Notes on an antibody Fv designed against a viral peptidyl-tRNA hydrolase

The most distinctive residue of this site is an aspartate on an exposed loop just after a strand, with a second aspartate a few residues further on. Together they give one side of the site a negative charge, while the neighbouring helix offers greasy and positively charged side chains. The target is peptidyl-tRNA hydrolase from an unclassified member of the Klosneuvirinae, and the sequence may be one domain of it. Enzymes of this kind free tRNA from stalled peptidyl-tRNA. What these notes call a binding effect is the output of a computation, as are all the structures; nothing was measured.

Target sequence: METKKEDNIVMYIILNSDLSMTKGKCVSQACHVVQLITEKILRSGYESDHIPEEYIIYKKWSLCPTKIVLKATTEQLIRLSKMDGASEMIDDGQTQVHPDSLTCVGFAPSNKLYDIMKDFKLL
Starting binder, an antibody Fv: VH: QVQLVQSGAEVKKPGASVKVSCKASGYTFTNSLIHWVRQAPGQGLEWMGTIRPKSGRTNYAQKFQGRVSMTRDTSTSTVYMELSSLRYEDTAVYYCAREDVYYFPDGFYIANRYLDYWGQGTLVTVSS VL: QSVLTQPASVSGSPGQSITISCTGTSSDVGEYIKVSWYQQHPGKAPKLMIYEVSKRPSGVSSRFSGSKSGNTASLTISGLQAEDEADYYCFSHVDIKTYVFGGGTKLTVL

The predicted pose of the binder on its target:
């Protein structure tokens, strides 16, 4: 149901299902991307004369900070990485994961992503 | 302040090689990707490839596979681009440019996908 | 992957607004594009004007703005000035490790 669309603000985190990552690696990728998203948004709010919409949405989200962790193929993640608010995690080849692989895409908190994200499976 | 300073202009004959340097300062050298971009006279910008200074790993545009080699020296904060088997059409200004990234200790990074600082360019002329 | 298509040239008079487009291929996840925009004056290195479609780096005039609709990103210059006459390029990753520039757009201020 579309009720509470403005109140249903979610941080989506999507991991690459084409990769053989351990549970620990998957968790660390999600943590990395959440850390960066948070730092970038908070910095933008402190450094701006006009408060960015992304910061306002973040502050609302932080009162009930729902995260949803999904999985997707590499091809799907590359396309998702080009959406507004996306941050991309890349393996530099110093781990047991594939070099130059896109391991994770995380999104800034948003109430506009459900129709896109509903088609991806939970991790 | 971030600076990328490139080596001076070069004149080469067809079939030779050229090696252009790009010295970075004002930031943590290993927290970046360095891109090489060229521009032939009167033409647009052409992406050649990247090097990741932290790992030394490279990715090259298909057009340049087999002819280009990118290396780095972390002790001098310098990257190098070497283009071999030069042709007349390789006459261009060659730029290095920085993509700032966030590296994590476990060898993963967040890609930013834009080039915030550029070197001044190095003219390479290929002529007989 | 996709080629970034820009018009070869655009023109405008001082004080007007102009828009330069950058179009990539559509995708199944929607028609998304994420680009940065670069201004290049003759004989000079390119300068970053817009990143992440719509964000301005420090020191870039608020006359420059970016937006997108579907798989088309746009650079808009309001209050056009003579100094805006330059070449403009969009830039994006094609996949995880490769990148492409648009063909470039020459902006002429009449």
């Amino acid at each position: 149901m579309e009720t509470k669309k403005e109140d249903n603000i979610v941080m989506y985190i999507i991991l690459n299902s084409d990769l053989s990552m351990t549970k620990g690696k998957c968790v660390s990728q999600a943590c990395h991307v959440v850390q960066l998203i948070t730092e970038k948004i908070l910095r933008s709010g402190y450094e701006s004369d006009h408060i960015p919409e992304e910061y306002i949405i973040y502050k609302k989200w932080s009162l009930c900070p729902t995260k949803i962790v999904l999985k997707a193929t590499t091809e799907q993640l590359i396309r998702l990485s080009k959406m507004d608010g996306a941050s991309e995690m890349i393996d530099d080849g110093q781990t047991q994961v594939h070099p130059d692989s896109l391991t994770c895409v995380g999104f800034a908190p948003s109430n506009k992503l459900y129709d896109i994200m509903k088609d991806f499976k939970l991790l | 302040q971030v600076q990328l300073v490139q080596s001076g202009a070069e004149v080469k004959k067809p079939g030779a090689s050229v090696k252009v340097s790009c010295k970075a300062s004002g930031y943590t050298f290993t927290n970046s990707l360095i891109h090489w971009v060229r521009q032939a006279p009167g033409q647009g910008l052409e992406w050649m490839g990247t090097i990741r200074p932290k790992s030394g790993r490279t990715n090259y545009a298909q057009k340049f596979q087999g002819r280009v080699s990118m290396t780095r020296d972390t002790s001098t904060s310098t990257v190098y681009m070497e283009l071999s088997s030069l042709r007349y059409e390789d006459t261009a200004v060659y730029y290095c440019a920085r993509e700032d990234v966030y590296y994590f200790p476990d060898g993963f990074y967040i890609a930013n996908r834009y080039l915030d600082y550029w070197g001044q360019g190095t003219l390479v002329t290929v002529s007989s | 992957q996709s080629v970034l298509t820009q018009p070869a040239s655009v023109s405008g008079s001082p004080g007007q607004s102009i828009t330069i487009s950058c179009t990539g291929t559509s995708s199944d996840v929607g028609e998304y594009i994420k680009v940065s925009w670069y201004q290049q004056h003759p004989g000079k290195a390119p300068k970053l004007m817009i990143y992440e479609v719509s964000k301005r780096p420090s020191g870039v005039s608020s006359r420059f703005s970016g937006s997108k609709s579907g798989n088309t990103a746009s650079l808009t210059i309001s209050g056009l000035q003579a100094e805006d006459e330059a070449d403009y390029y969009c830039f994006s990753h094609v996949d995880i490790k490769t990148y492409v520039f648009g063909g470039g757009t020459k902006l002429t201020v009449l």

Binder residues carry the prefix H: or L: for heavy or light chain and are numbered sequentially along each chain; residues without a prefix belong to the target. The two aspartates are Asp92 and Asp100. In the starting model, H:Arg52 formed salt bridges with both, H:Arg57 paired with Asp100, and H:Ser55 and H:Tyr103 hydrogen-bonded to Asp92. The long CDR-H3 loop ran alongside the strand holding Glu88 and Ile90, joined to it by backbone hydrogen bonds, with H:Phe104 against His32 and Met89 and H:Phe108 in a pocket lined by Lys25, Gln29 and Met89. The light chain covered Lys82 and Ile78. This was the first template.

The first design put tryptophan in place of H:Ile110, in CDR-H3. The substitution was predicted to be damaging, and the template stayed as it was. Isoleucine had sat against Val33, Leu36 and Met89; tryptophan kept Leu36 but exchanged the other two for Lys40 and Glu88. Elsewhere, H:Arg57 lost its salt bridge with Asp100, and H:Ser55 and H:Tyr103 lost their hydrogen bonds to Asp92. The weaker hold on the aspartates probably outweighed the larger aromatic surface.

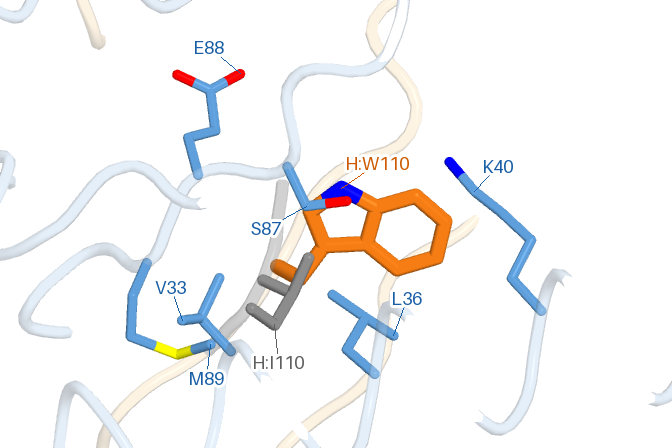
Tryptophan (orange) in place of H:Ile110 (gray), with target residues Val33, Leu36, Lys40, Ser87, Glu88 and Met89 in blue. Each close-up shows one of several predicted models, with close polar atoms joined by dashes; the text counts only contacts that most of the models share.

The next design carried asparagine in place of L:Glu52, in CDR-L2. This was predicted to be tolerated, with no real change, and the template was kept. The glutamate had formed a salt bridge with Lys40, whereas the asparagine made no lasting contact with the target. That single charge pair seems to have contributed little to the computed binding.

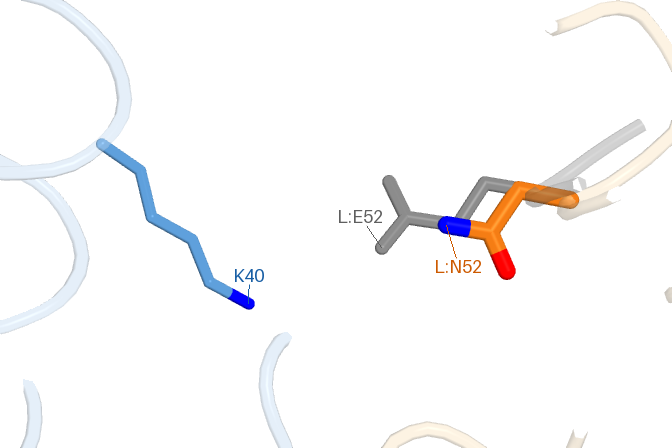
Asparagine in place of L:Glu52, shown with target residue Lys40.

Three substitutions followed together: tyrosine in place of H:Ser55 in CDR-H2, tyrosine in place of H:Phe104 in CDR-H3, and threonine in place of L:Val94 in CDR-L3. The set was predicted to be damaging and was not carried forward. H:Tyr55 still hydrogen-bonded to Asp92 and added Gln94, H:Tyr104 stayed against His32 and Met89, and position 94 had only slight contact either way. The losses lay nearby: H:Arg52 no longer paired with Asp92, and H:Tyr103 lost its hydrogen bond there. The bulkier residue at 55 may have disturbed these neighbours, but the design cannot say which substitution was at fault.

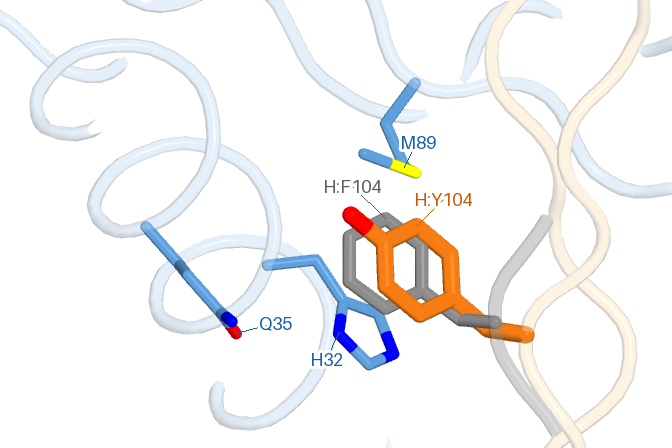
Tyrosine in place of H:Phe104, shown with target residues His32, Gln35 and Met89.

Another design combined tryptophan in place of H:Ile110 with phenylalanine in place of L:His93 and proline in place of L:Ile96, both in CDR-L3. Together they were predicted to be advantageous, and this design became the template. H:Trp110 lay on Leu36 and Lys40. L:His93 had hydrogen-bonded to Ser81 and touched Lys82; L:Phe93 packed against both. L:Pro96 kept Ile78 but gave up Ser101 and Leu102. Because the tryptophan alone had been unfavorable, the light-chain pair probably mattered, perhaps through the aromatic ring resting on the long side chain of Lys82. The two were not separated.

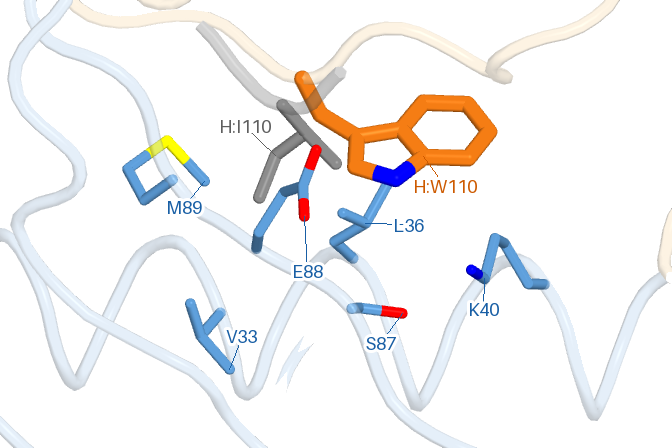
Tryptophan in place of H:Ile110, shown with target residues Val33, Leu36, Lys40, Ser87, Glu88 and Met89.

Threonine was then placed at two CDR-H3 positions, in place of H:Gly107 and of H:Tyr109, along with serine in place of L:Asp28 in CDR-L1. The trio was predicted to be severely damaging, so the template did not change. H:Gly107 and H:Tyr109 had made backbone hydrogen bonds with Asp92 and Ile90, and both were lost. The threonines turned to other partners, including Gln29 and Glu88, while H:Phe108 lost Lys25 and Gln29. The likeliest reason is that the loop no longer ran along the strand; L:Asp28 had only grazed the target.

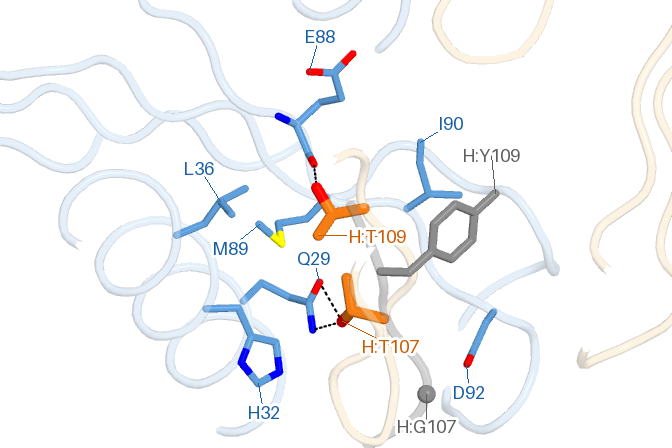
Threonine in place of H:Gly107 and H:Tyr109, shown with target residues Gln29, His32, Leu36, Glu88, Met89, Ile90 and Asp92.

Tyrosine in place of L:Ile33, in CDR-L1, came next. It was predicted to be tolerated, about level with the template, which was retained. Isoleucine had only brushed Lys82, while the tyrosine version formed a backbone-to-backbone hydrogen bond with it. At the same time L:Lys68 lost its salt bridge with Asp84, so a gain and a loss may have offset each other.

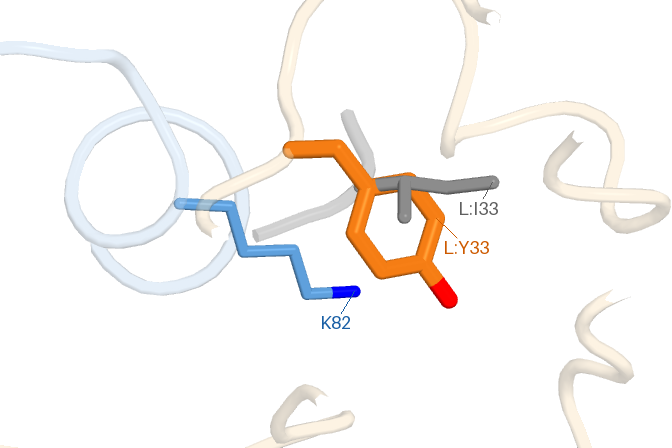
Tyrosine in place of L:Ile33, shown with target residue Lys82.

The following design joined leucine in place of H:Phe104, leucine in place of H:Arg113, also in CDR-H3, and proline in place of L:Ile33. It was predicted to be severely damaging and was set aside. H:Leu104 still reached His32 and Met89, and L:Pro33 touched Lys82 as lightly as before. H:Arg113, however, had formed a salt bridge with Glu88 that leucine could not replace. Losing that charge pair is a plausible cause, as is losing the aromatic ring at 104.

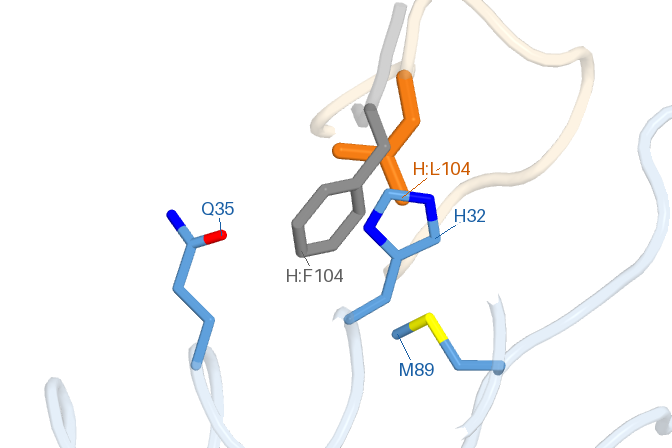
Leucine in place of H:Phe104, shown with target residues His32, Gln35 and Met89.

A single substitution, valine in place of L:Lys97 in CDR-L3, was predicted to be advantageous, and the valine joined the template. Both side chains packed against Asp100, and no salt bridge had been modelled for the lysine. Charge at this spot was evidently not needed, though the contacts do not explain why valine came out ahead.

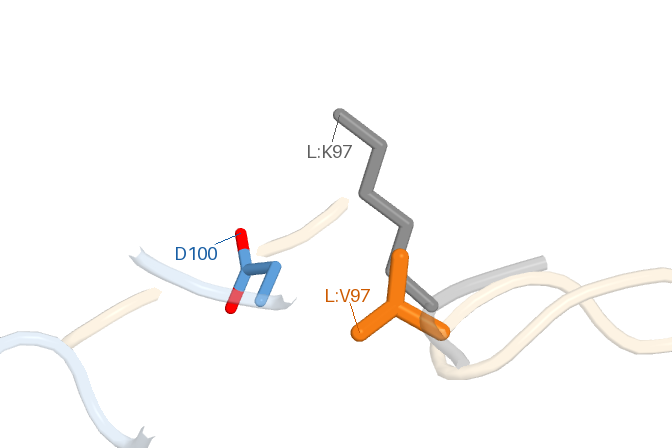
Valine in place of L:Lys97, shown with target residue Asp100.

Asparagine in place of H:Leu33, in CDR-H1, was paired with tryptophan in place of H:Tyr103. The pair was predicted to be advantageous and was carried forward. Position 33 had no steady contact before or after. H:Trp103 packed on Asp92 as the tyrosine had, while H:Ser55 regained its hydrogen bond to Asp92 and the side chain of H:Arg57 bonded to that residue's backbone. A fuller set of contacts around Asp92 may account for the gain, but neither substitution was tested alone.

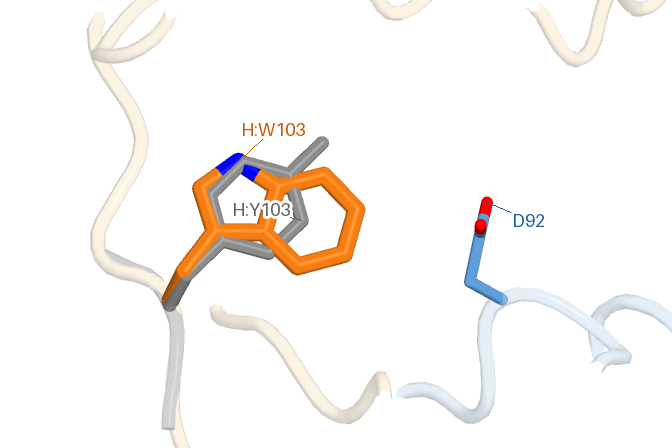
Tryptophan in place of H:Tyr103, shown with target residue Asp92.

Lysine in place of H:Arg52 was combined with aspartate in place of H:Tyr102 and isoleucine in place of H:Phe104. This set was predicted to be severely damaging, and the template stood. H:Lys52 kept the salt bridges with Asp92 and Asp100, so suspicion falls more on CDR-H3. There H:Asp102 set a charge against greasy Leu36, and H:Ile104 held His32 but lost Met89.

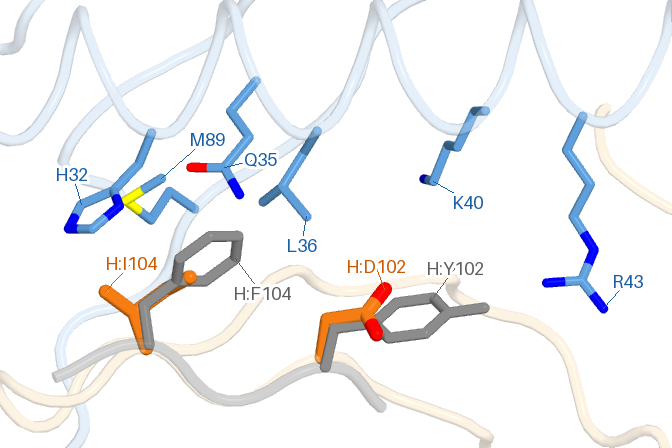
Isoleucine in place of H:Phe104 and aspartate in place of H:Tyr102, shown with target residues His32, Gln35, Leu36, Lys40, Arg43 and Met89.

Alanine in place of L:Phe93 was tested by itself. It was predicted to be damaging, and phenylalanine remained in the template. The ring had covered Ser81 and Lys82, and the residue's backbone had hydrogen-bonded to Lys82; alanine left only a slight touch on Lys82. Here the loss can be assigned to one side chain, most simply to its missing bulk.

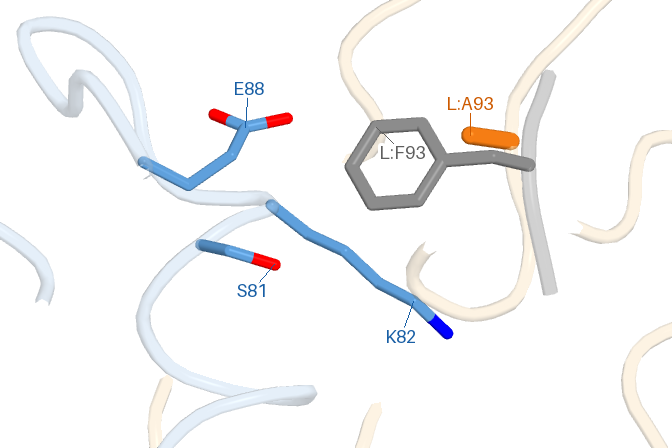
Alanine in place of L:Phe93, shown with target residues Ser81, Lys82 and Glu88.

Proline in place of H:Arg57, methionine in place of L:Phe93 and serine in place of L:Pro96 were then introduced together. The combination was predicted to be damaging and went no further. H:Arg57 had both a salt bridge and a hydrogen bond with Asp92, and proline, having no charge, kept neither. L:Met93 still covered Ser81 and Lys82 but without the backbone hydrogen bond, and L:Ser96 gave up Ile78 and Ile90 for a bond to the backbone of Asp100. The lost arginine is a likely contributor, though not an isolated one.

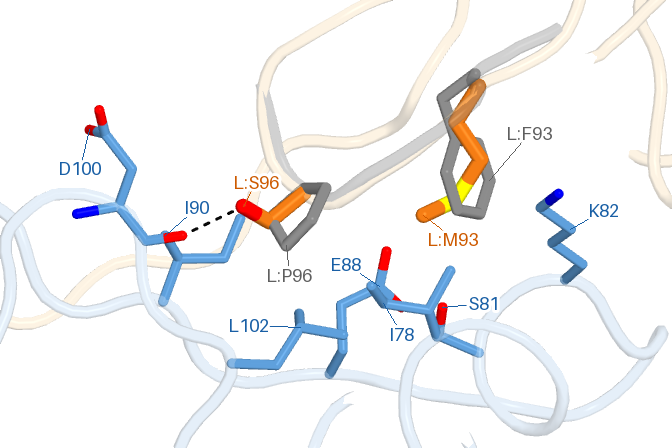
Serine in place of L:Pro96 and methionine in place of L:Phe93, shown with target residues Ile78, Ser81, Lys82, Glu88, Ile90, Asp100 and Leu102.

Proline in place of H:Phe104 was joined by tryptophan in place of H:Tyr109. The two were predicted to be severely damaging, leaving the template unchanged. H:Trp109 kept the backbone hydrogen bond with Ile90 and the packing on Ile90 and Asp92. H:Pro104 lost all steady contact with His32 and Met89, and H:Trp103 moved off Asp92. The empty place at 104 is the more visible defect.

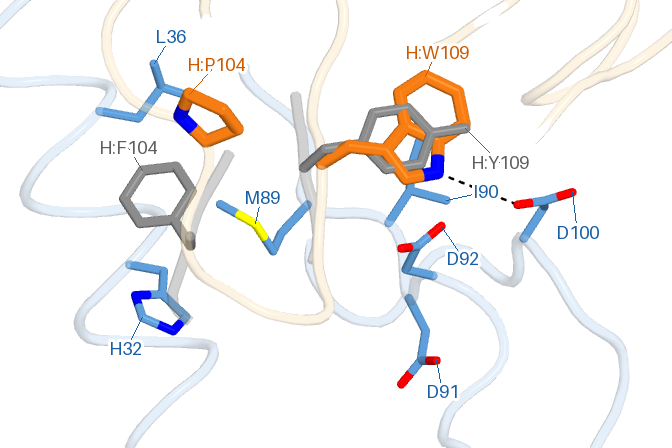
Tryptophan in place of H:Tyr109 and proline in place of H:Phe104, shown with target residues His32, Leu36, Met89, Ile90, Asp91, Asp92 and Asp100.

A further design held valine in place of H:Ser55, lysine in place of H:Phe104 and methionine in place of L:Ile33. It was predicted to be severely damaging and was not adopted. H:Val55 packed on Asp92 but could not hydrogen-bond to it through its side chain. H:Lys104 kept His32 and found Gln35, yet lost Met89; a charged chain probably suits that greasy contact poorly. L:Met33 changed little directly.

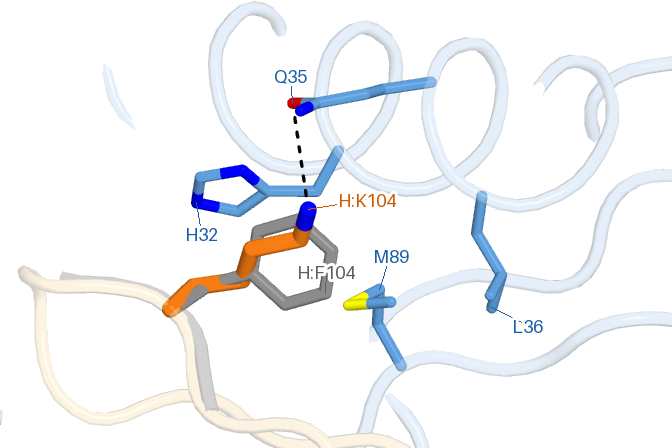
Lysine in place of H:Phe104, shown with target residues His32, Gln35, Leu36 and Met89.

Tyrosine in place of H:Arg57, methionine in place of H:Tyr109 and leucine in place of L:Gly30, in CDR-L1, made up another set. It was predicted to be severely damaging, and the template was again kept. H:Met109 preserved the contacts of the tyrosine, and position 30 touched nothing in either form. H:Tyr57 moved to Pro99 and Asp100, giving up the salt bridge with Asp92, and H:Ser55 lost its hydrogen bond there too. The weakened grip on Asp92 is the likeliest reason.

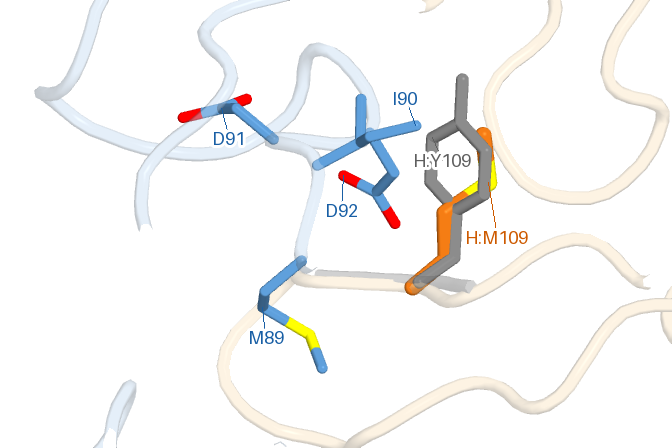
Methionine in place of H:Tyr109, shown with target residues Met89, Ile90, Asp91 and Asp92.

The best design overall was therefore the template formed when H:Asn33 and H:Trp103 were added. It also carried H:Trp110, L:Phe93, L:Pro96 and L:Val97, and was predicted to be far better than the starting Fv.

Final binder: VH: QVQLVQSGAEVKKPGASVKVSCKASGYTFTNSNIHWVRQAPGQGLEWMGTIRPKSGRTNYAQKFQGRVSMTRDTSTSTVYMELSSLRYEDTAVYYCAREDVYWFPDGFYWANRYLDYWGQGTLVTVSS VL: QSVLTQPASVSGSPGQSITISCTGTSSDVGEYIKVSWYQQHPGKAPKLMIYEVSKRPSGVSSRFSGSKSGNTASLTISGLQAEDEADYYCFSFVDPVTYVFGGGTKLTVL

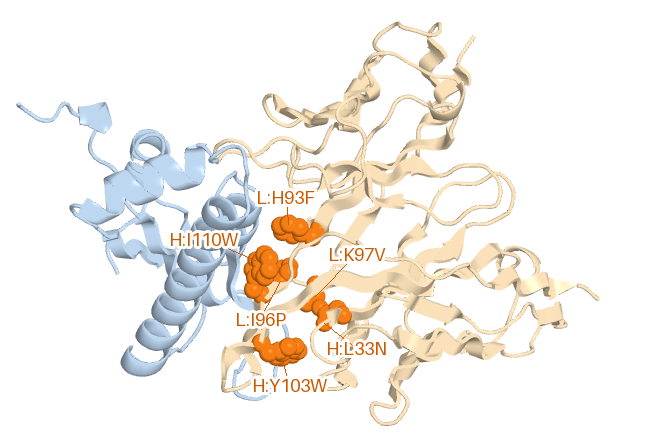
The whole final complex, with the target in pale blue, the binder in pale orange and the side chains that differ from the start as orange spheres.

What this target wants, as far as the predictions go, is first a firm hold on Asp92 and Asp100. They favor positive charge at H:52 and arginine at H:57, with a small hydrogen-bonding serine at H:55; the replacements tried at 55 and 57 all came in unfavorable sets, so their separate costs are unknown. Lysine at H:52 kept the salt bridges, but its own effect was not isolated.

CDR-H3 carries the middle of the interface. The predictions favor phenylalanine at H:104, against His32 and Met89: tyrosine, leucine, isoleucine, proline and lysine all appeared in losing designs, always with other substitutions. Tyrosine at H:109 and glycine at H:107 are best left alone on the same limited evidence, as is H:Arg113 opposite Glu88. Tryptophan at H:110 depends on its surroundings, being unfavorable alone but part of a favorable set.

On the light chain, the clearest lesson is a large aromatic residue at L:93 over Ser81 and Lys82, since alanine alone was worse. Valine at L:97 beside Asp100 is also supported by a single substitution. Proline at L:96 fits the greasy patch around Ile78, though it was never tested separately. L:52 leaves room for choice, as does L:33 at least for tyrosine. The main things to avoid are giving up charge partners for Asp92, breaking the backbone pairing of CDR-H3 with the strand, and placing charged or undersized side chains where Met89 and Leu36 call for greasy ones.